An arginine on a helix marks this site on a DUF1878 family protein from Bacillota. The site also includes a glycine-rich loop and several leucines and phenylalanines, and the binder is an antibody Fv.

Target: MMFKQDYIIRQIESLSSLLAKLLFNKDSTTYDLPSQEAYGQSDLLYKQLEALLAEGKINEAEDTLFKELDGGNLRYFELALDFYGKLNGFDDQYLAAHNYSREEIEEGLKAIAERFGLPL

Starting design: VH: QVQLVQSGAEVKKPGASVKVSCKASGYTFTYYYMHWVRQAPGQGLEWIGYILPKIGYTYYNQKFKNRVTMTRDTSTSTAYMELSRLRSEDTAVYYCARFVYTTKPSDESEDIWGQGTTLTVSS VL: DIQMTQSPSSLSASVGDRVTITCKASQSIDDRGNSFLNWYQQKPGKAPKLLIYAASNLHSGVPSRFSGSGSGTDFTLTISPVQAEDFATYYCQQNVQRSITFGAGTKLELK

Backbone model:
């Protein structure tokens, strides 16, 4: 039997992968940047979130995502899947050290889907 | 240039059905929700529902759930709304629209409405 | 569904006046510190046109005499000073839920 944490990690992976495949025809939760000359607002947000996560500022990054999210544009849903996929790749000790938790990843994904009007 | 162009006016009898089209251009049709809103003469705006064109997912106002069907054709970037069992109360202008959902200032935020399709239901 | 109550239903003003229109939601339309409230202007025979999104953000091309404020359940659209082109009907809209609702509208008329 998997530990409780392993179960949650796999549940998050399954949901995220299903959504990535269904909506974007991808096998993973990646966000593909265009050439820099073609950057839109979602691409700039991606770079900002990448920088915040590199600094370990998980809560600030999540707050920024929700603040700048355009719930009417699937490009932002694609970005959110990439974001939570990256968070789910951190171990629980790292998440806790940055005032975050595995359960908040699942809650965040559900909140994003609700914001986009998608059932989960 | 971003725009939504709707089909022309319709006159129907009670009990009939109507299908209104909304052709999108100038943006990626499949990445944005398409909403339908109606406005009866002298009345306010009433939301009917939305479709997500990428996968065809729909969500309807409970008032219309048993009479409305929203579809799309991604190859022509066209959304459709069909309303059945028409009554005189369904006389209205019907709009397709893309709503703004962002909460931060953005130059990319676009509020787009079709020109409206007038439906008259009379016996 | 969240009910949106606008007041007044109509009002008269002169060019140069300050006008305030209110919109009250039956429950909070905030989510994680953001208010999901849009304001629209509609002139006869035309589709609605966005003025304000997220309670207080001015949509591109909208004059600064329009402003929005509020949070939670209580929201205000202010026009100051009113210009001749501002005589129209104004609607609030919540988009925090999947089910979208509009206020009943406020007609601004020349006094």
């Amino acid at each position: 039997m998997m530990f409780k944490q392993d179960y949650i990690i796999r549940q998050i992976e399954s949901l995220s992968s299903l959504l990535a495949k269904l909506l974007f025809n991808k096998d993973s939760t990646t966000y593909d940047l265009p050439s820099q000359e073609a950057y839109g607002q979602s691409d700039l947000l991606y770079k900002q979130l990448e920088a915040l996560l590199a600094e370990g500022k998980i809560n600030e990054a999540e707050d920024t995502l929700f603040k700048e999210l355009d719930g009417g544009n699937l490009r932002y849903f694609e970005l959110a899947l990439d974001f939570y996929g990256k968070l789910n790749g951190f171990d629980d000790q790292y998440l806790a050290a940055h005032n975050y938790s595995r359960e908040e990843i699942e809650e965040g994904l559900k909140a994003i889907a609700e914001r986009f009007g998608l059932p989960l | 240039q971003v725009q939504l162009v709707q089909s022309g006016a319709e006159v129907k009898k009670p009990g009939a059905s109507v299908k209104v089209s909304c052709k999108a251009s100038g943006y990626t049709f499949t990445y944005y929700y398409m909403h339908w809103v109606r406005q009866a003469p002298g009345q306010g705006l009433e939301w009917i529902g939305y479709i997500l064109p990428k996968i065809g997912y729909t969500y309807y106002n409970q008032k219309f759930k048993n009479r409305v069907t929203m579809t799309r054709d991604t190859s022509t970037s066209t959304a459709y709304m069909e309303l059945s069992r028409l009554r005189s109360e369904d006389t209205a202008v019907y709009y397709c629209a893309r709503f703004v959902y962002t909460t931060k200032p953005s130059d990319e935020s676009e509020d787009i409405w079709g020109q409206g399709t007038t439906l008259t239901v009379s016996s | 569904d969240i009910q949106m109550t606008q007041s007044p239903s109509s009002l008269s003003a002169s060019v140069g006046d300050r006008v305030t229109i209110t919109c009250k939601a039956s429950q909070s339309i905030d989510d994680r510190g953001n208010s999901f409230l849009n304001w629209y202007q509609q002139k006869p025979g035309k589709a609605p046109k966005l003025l304000i999104y997220a309670a207080s953000n001015l949509h591109s091309g909208v004059p600064s005499r329009f402003s929005g404020s509020g949070s939670g359940t209580d929201f205000t659209l202010t026009i100051s000073p009113v210009q001749a082109e501002d005589f129209a009907t104004y609607y609030c809209q919540q988009n925090v839920q999947r089910s979208i609702t509009f206020g009943a509208g406020t007609k601004l008329e020349l006094k």

All structures here, and all verdicts on binding, are computed rather than measured. Numbering runs sequentially along each chain. Antibody residues are marked heavy-chain or light-chain; unmarked ones, like that arginine, R115, belong to the target.

## Round 1: lysine to phenylalanine

Does heavy-chain K104F enhance predicted affinity over the starting design? Yes, and it becomes the running best. The lysine rests against E68, while the ring covers both K67 and E68, plausibly offering a broader surface to their hydrocarbon stems. Heavy-chain Y101 and T102 also gain hydrogen bonds to the target's loop.

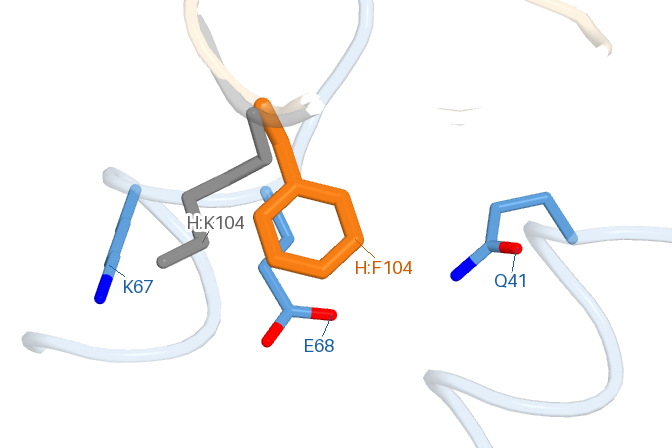
Heavy-chain K104F, with the old side chain gray, the new one orange, and target Q41, K67 and E68 blue. Each close-up shows one of several predicted models, with close polar atoms joined by dashes; the text goes by what most predictions agree on, which may be fewer bonds.

## Round 2: two charges and a ring

Would heavy-chain K54L with light-chain D31F/F36Y be a step backward? No, it is a large predicted step forward, and all three are kept. Heavy-chain L54 meets F24 and L74, where lysine met L23 and L74. Light-chain F31 trades a salt bridge to R115 for packing against F66, A111 and R115, while light-chain Y36 stays against R115. Matching nonpolar side chains to nonpolar patches probably helps, though no substitution can be credited alone.

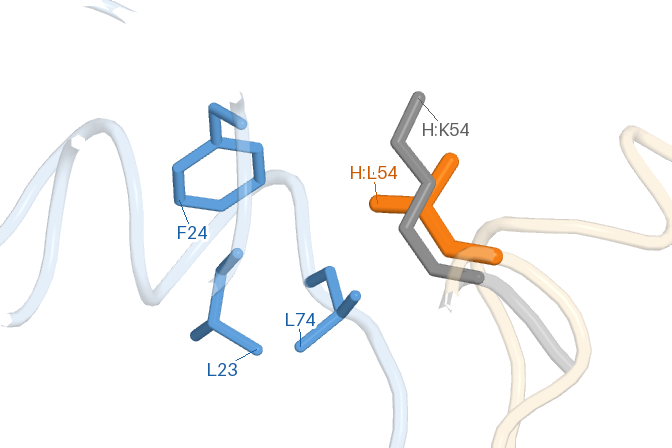
Heavy-chain K54L beside target L23, F24 and L74.

## Round 3: proline, tryptophan and leucine

Up, down or flat: where does heavy-chain Y31P/F104W/E108L send predicted binding? Far down. Proline keeps a backbone hydrogen bond with L74 but loses the tyrosine's packing against F24, L74 and E78, along with its bond to E78. Leucine gives up the glutamate's bond to the Q41 backbone, and tryptophan reaches no new partner. Either loss could contribute.

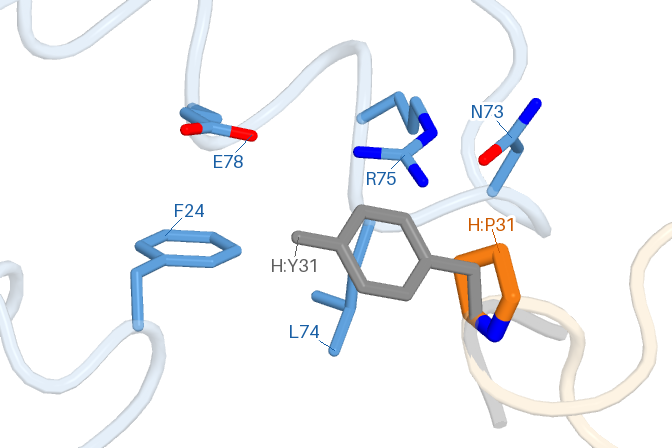
Heavy-chain Y31P with target F24, L74, R75 and E78.

## Round 4: changing lengths

Does heavy-chain T103Q/E108D with light-chain F31G improve on the running best? No, modelled affinity is greatly diminished. The heavy-chain substitutions lose hydrogen bonds to the K67 and Q41 backbones, leaving only glancing contact. Glycine removes the ring that lay against F66, A111 and R115, so the damage may be spread across several places.

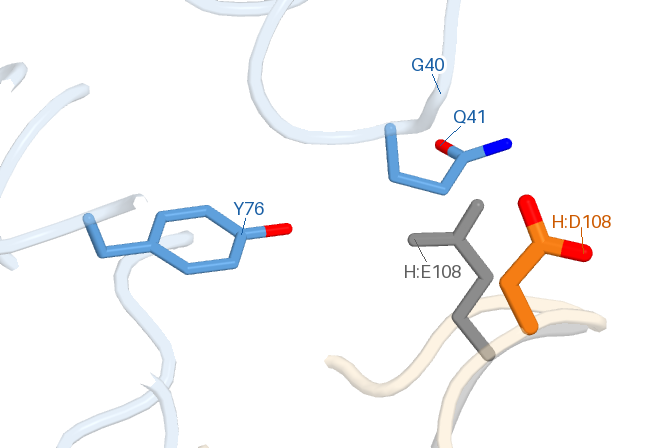
Heavy-chain E108D near target G40, Q41 and Y76.

## Round 5: away from the contacts

Would heavy-chain F99L/D107P with light-chain I29V set the binder back? No, predicted binding improves, and the trio joins the running best. None of these positions touches the target consistently, before or after. Light-chain R98 gains contact with G117, but the contacts offer little explanation; an effect on loop shape is possible.

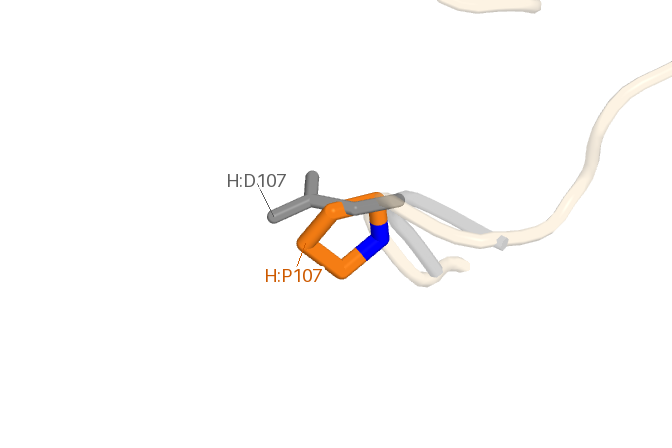
Heavy-chain D107P, with no target residue close enough to draw.

## Round 6: valine, glutamine and aspartate

Does heavy-chain T102V/E108Q with light-chain R98D move computed binding up, down or nowhere? Sharply down. Valine still touches D70 but lacks the threonine hydroxyl that bonds to the backbone of E68 and L69. Glutamine lets go of G40 and Q41. Light-chain D98 still meets G117, although its reversed charge could also matter.

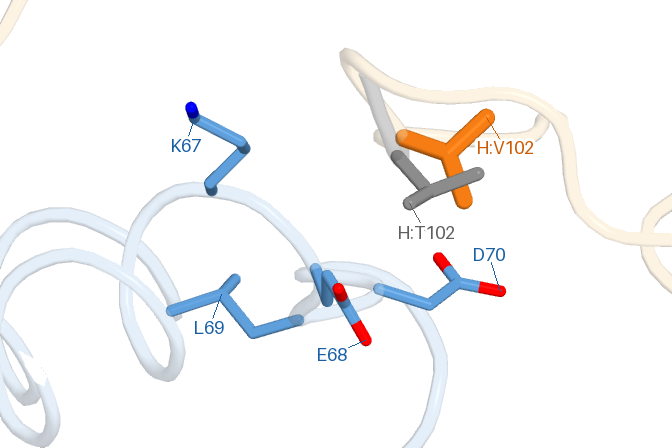
Heavy-chain T102V alongside target K67, E68, L69 and D70.

## Round 7: isoleucine to valine

Does heavy-chain I55V show enhanced predicted affinity? No, it is comparable, so isoleucine stays. Both side chains reach L23, suggesting that the extra carbon adds little.

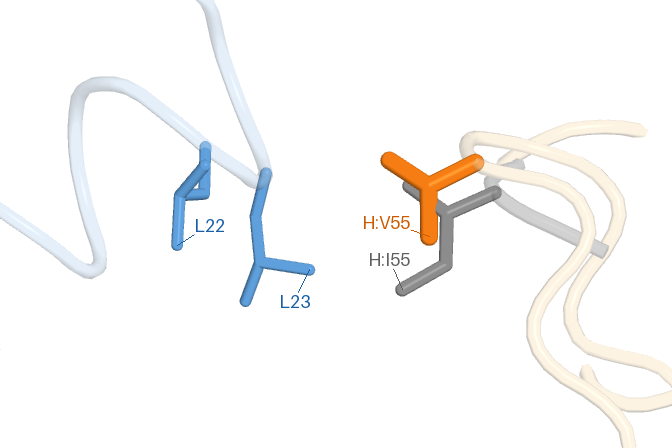
Heavy-chain I55V next to target L22 and L23.

## Round 8: a tyrosine's hydroxyl

Would heavy-chain Y32F be a step backward? No, in the model it is more like standing still, and tyrosine remains. The hydrogen bond to N73 disappears while the ring keeps its contact there, so that bond looks dispensable.

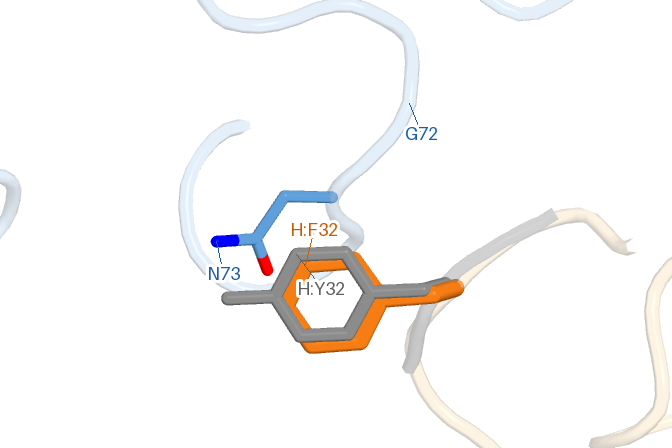
Heavy-chain Y32F beside target G72 and N73.

## Round 9: a ring by the glycines

Up, down or flat: how does heavy-chain Y101F affect predicted binding? Flat, leaving the running best unchanged. Phenylalanine retains the packing and backbone hydrogen bond with G71. Contacts with D70, G72 and R115 drop away, apparently at little cost.

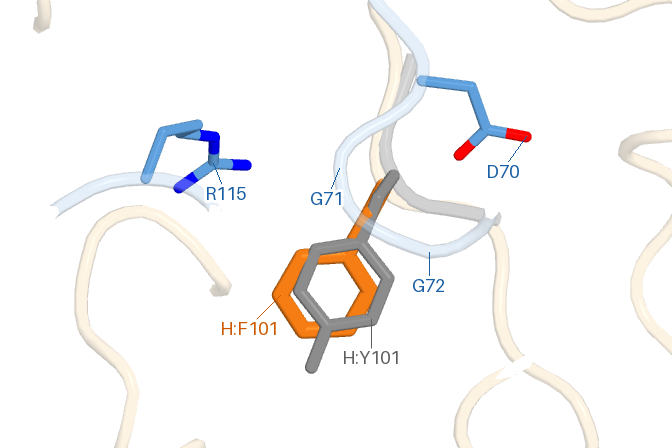
Heavy-chain Y101F among target D70, G71, G72 and R115.

## Round 10: two methionines and an alanine

Does heavy-chain T102M with light-chain F31M/N95A raise expected affinity? No, it lowers it. Heavy-chain M102, like valine earlier, loses the bonds to E68 and L69. Light-chain M31 reaches R115 but misses F66 and A111. Light-chain A95 preserves its backbone bond to R115, making the methionines the likelier causes.

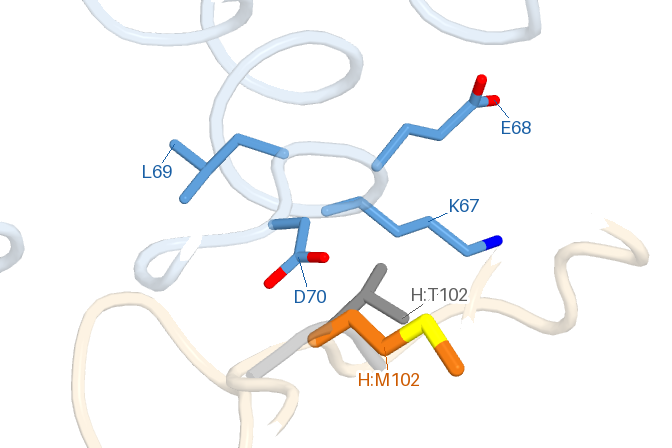
Heavy-chain T102M with target K67, E68, L69 and D70.

## Round 11: arginine to lysine

Would light-chain R32K lose ground? No, predicted binding holds about level, and arginine is retained. Lysine still leans on F66 but forms no salt bridge with E62, which suggests that this charge pair contributes little.

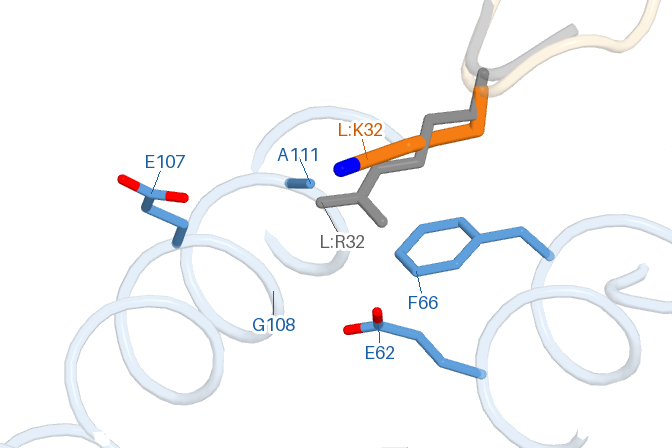
Light-chain R32K near target E62, F66 and A111.

## Round 12: asparagine to isoleucine

Is modelled binding up, down or flat with light-chain N95I? Flat, so the substitution is not adopted. This position bonds to R115 through its own backbone, which isoleucine can do as well.

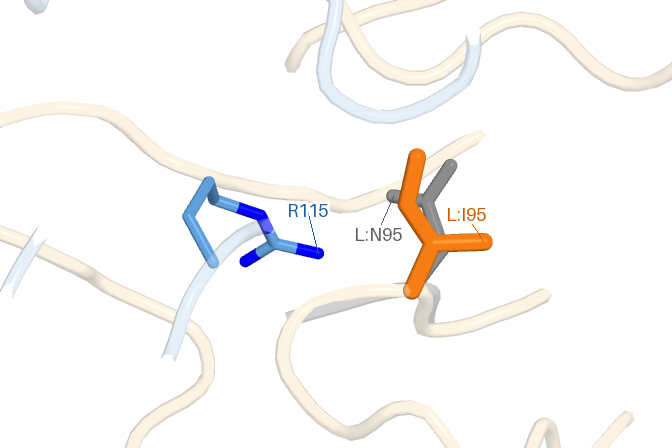
Light-chain N95I beside target R115.

## Round 13: asparagine to aspartate

Does light-chain N95D enhance affinity over the running best? No, predicted affinity falls steeply. The backbone bond to R115 survives, so the contacts do not explain the drop. Since isoleucine is tolerated, the trouble may be a negative charge partly shielded from water, even with an arginine nearby.

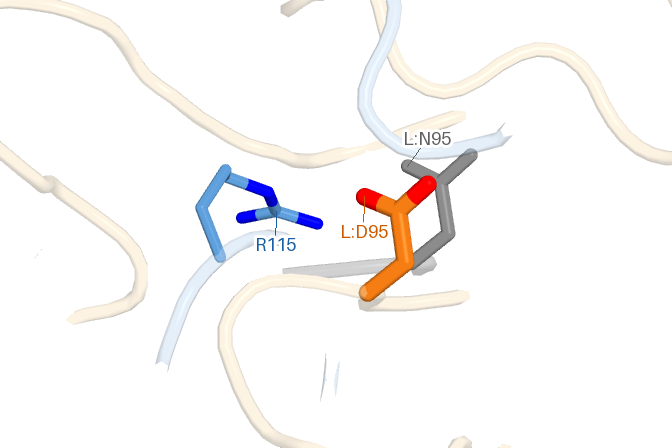
Light-chain N95D beside target R115.

## Round 14: three tyrosines

Would heavy-chain Y31W/Y32F with light-chain Y36A be a step backward? Yes, computed binding worsens. Tryptophan keeps F24, L74 and R75 but loses E78, and alanine falls short of R115. Heavy-chain Y32F again drops its bond to N73, but it makes little difference alone, so suspicion falls on the other two.

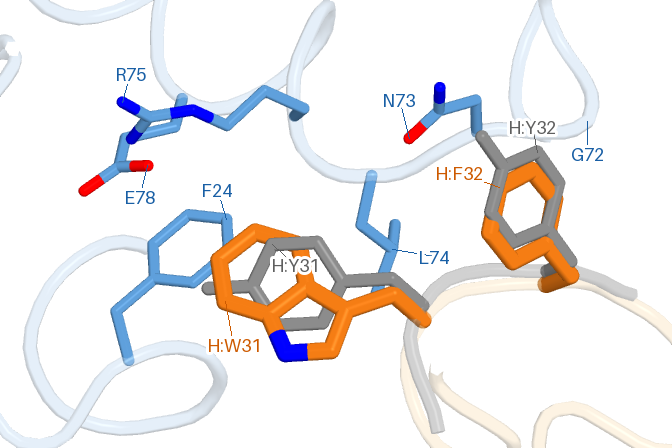
Heavy-chain Y31W/Y32F with target F24, N73, L74, R75 and E78.

## What this target wants

The best design comes from round 5 and is predicted to bind far better than the start. It carries heavy-chain K54L/F99L/K104F/D107P and light-chain I29V/D31F/F36Y.

Final design: VH: QVQLVQSGAEVKKPGASVKVSCKASGYTFTYYYMHWVRQAPGQGLEWIGYILPLIGYTYYNQKFKNRVTMTRDTSTSTAYMELSRLRSEDTAVYYCARLVYTTFPSPESEDIWGQGTTLTVSS VL: DIQMTQSPSSLSASVGDRVTITCKASQSVDFRGNSYLNWYQQKPGKAPKLLIYAASNLHSGVPSRFSGSGSGTDFTLTISPVQAEDFATYYCQQNVQRSITFGAGTKLELK

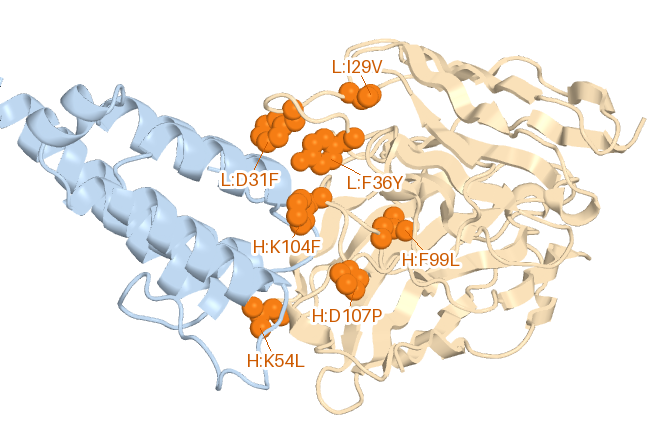
The whole final complex, with the target pale blue, the binder pale orange, and side chains that differ from the start as orange spheres.

The predictions favor rings and nonpolar side chains against the target's helices. The cleanest evidence is for heavy-chain F104, beside E68. Combined substitutions also point to heavy-chain L54 on F24 and L74, light-chain F31 across F66, A111 and R115, and a ring at light-chain position 36 against R115. Heavy-chain Y31 supplies both broad packing and a hydrogen bond to E78.

They also favor polar side chains that reach the target's backbone: heavy-chain T102 at E68 and L69, heavy-chain T103 at K67, and heavy-chain E108 at Q41. Every design replacing one of these fares worse, though none is changed alone.

Conservative substitutions at heavy-chain positions 32, 55 and 101 and light-chain position 32 are individually tolerated, as is isoleucine at light-chain position 95. The predictions argue against aspartate at that last position and, less directly, against stripping away the rings around R115 or the hydrogen bonds to the target's backbone from those three polar side chains.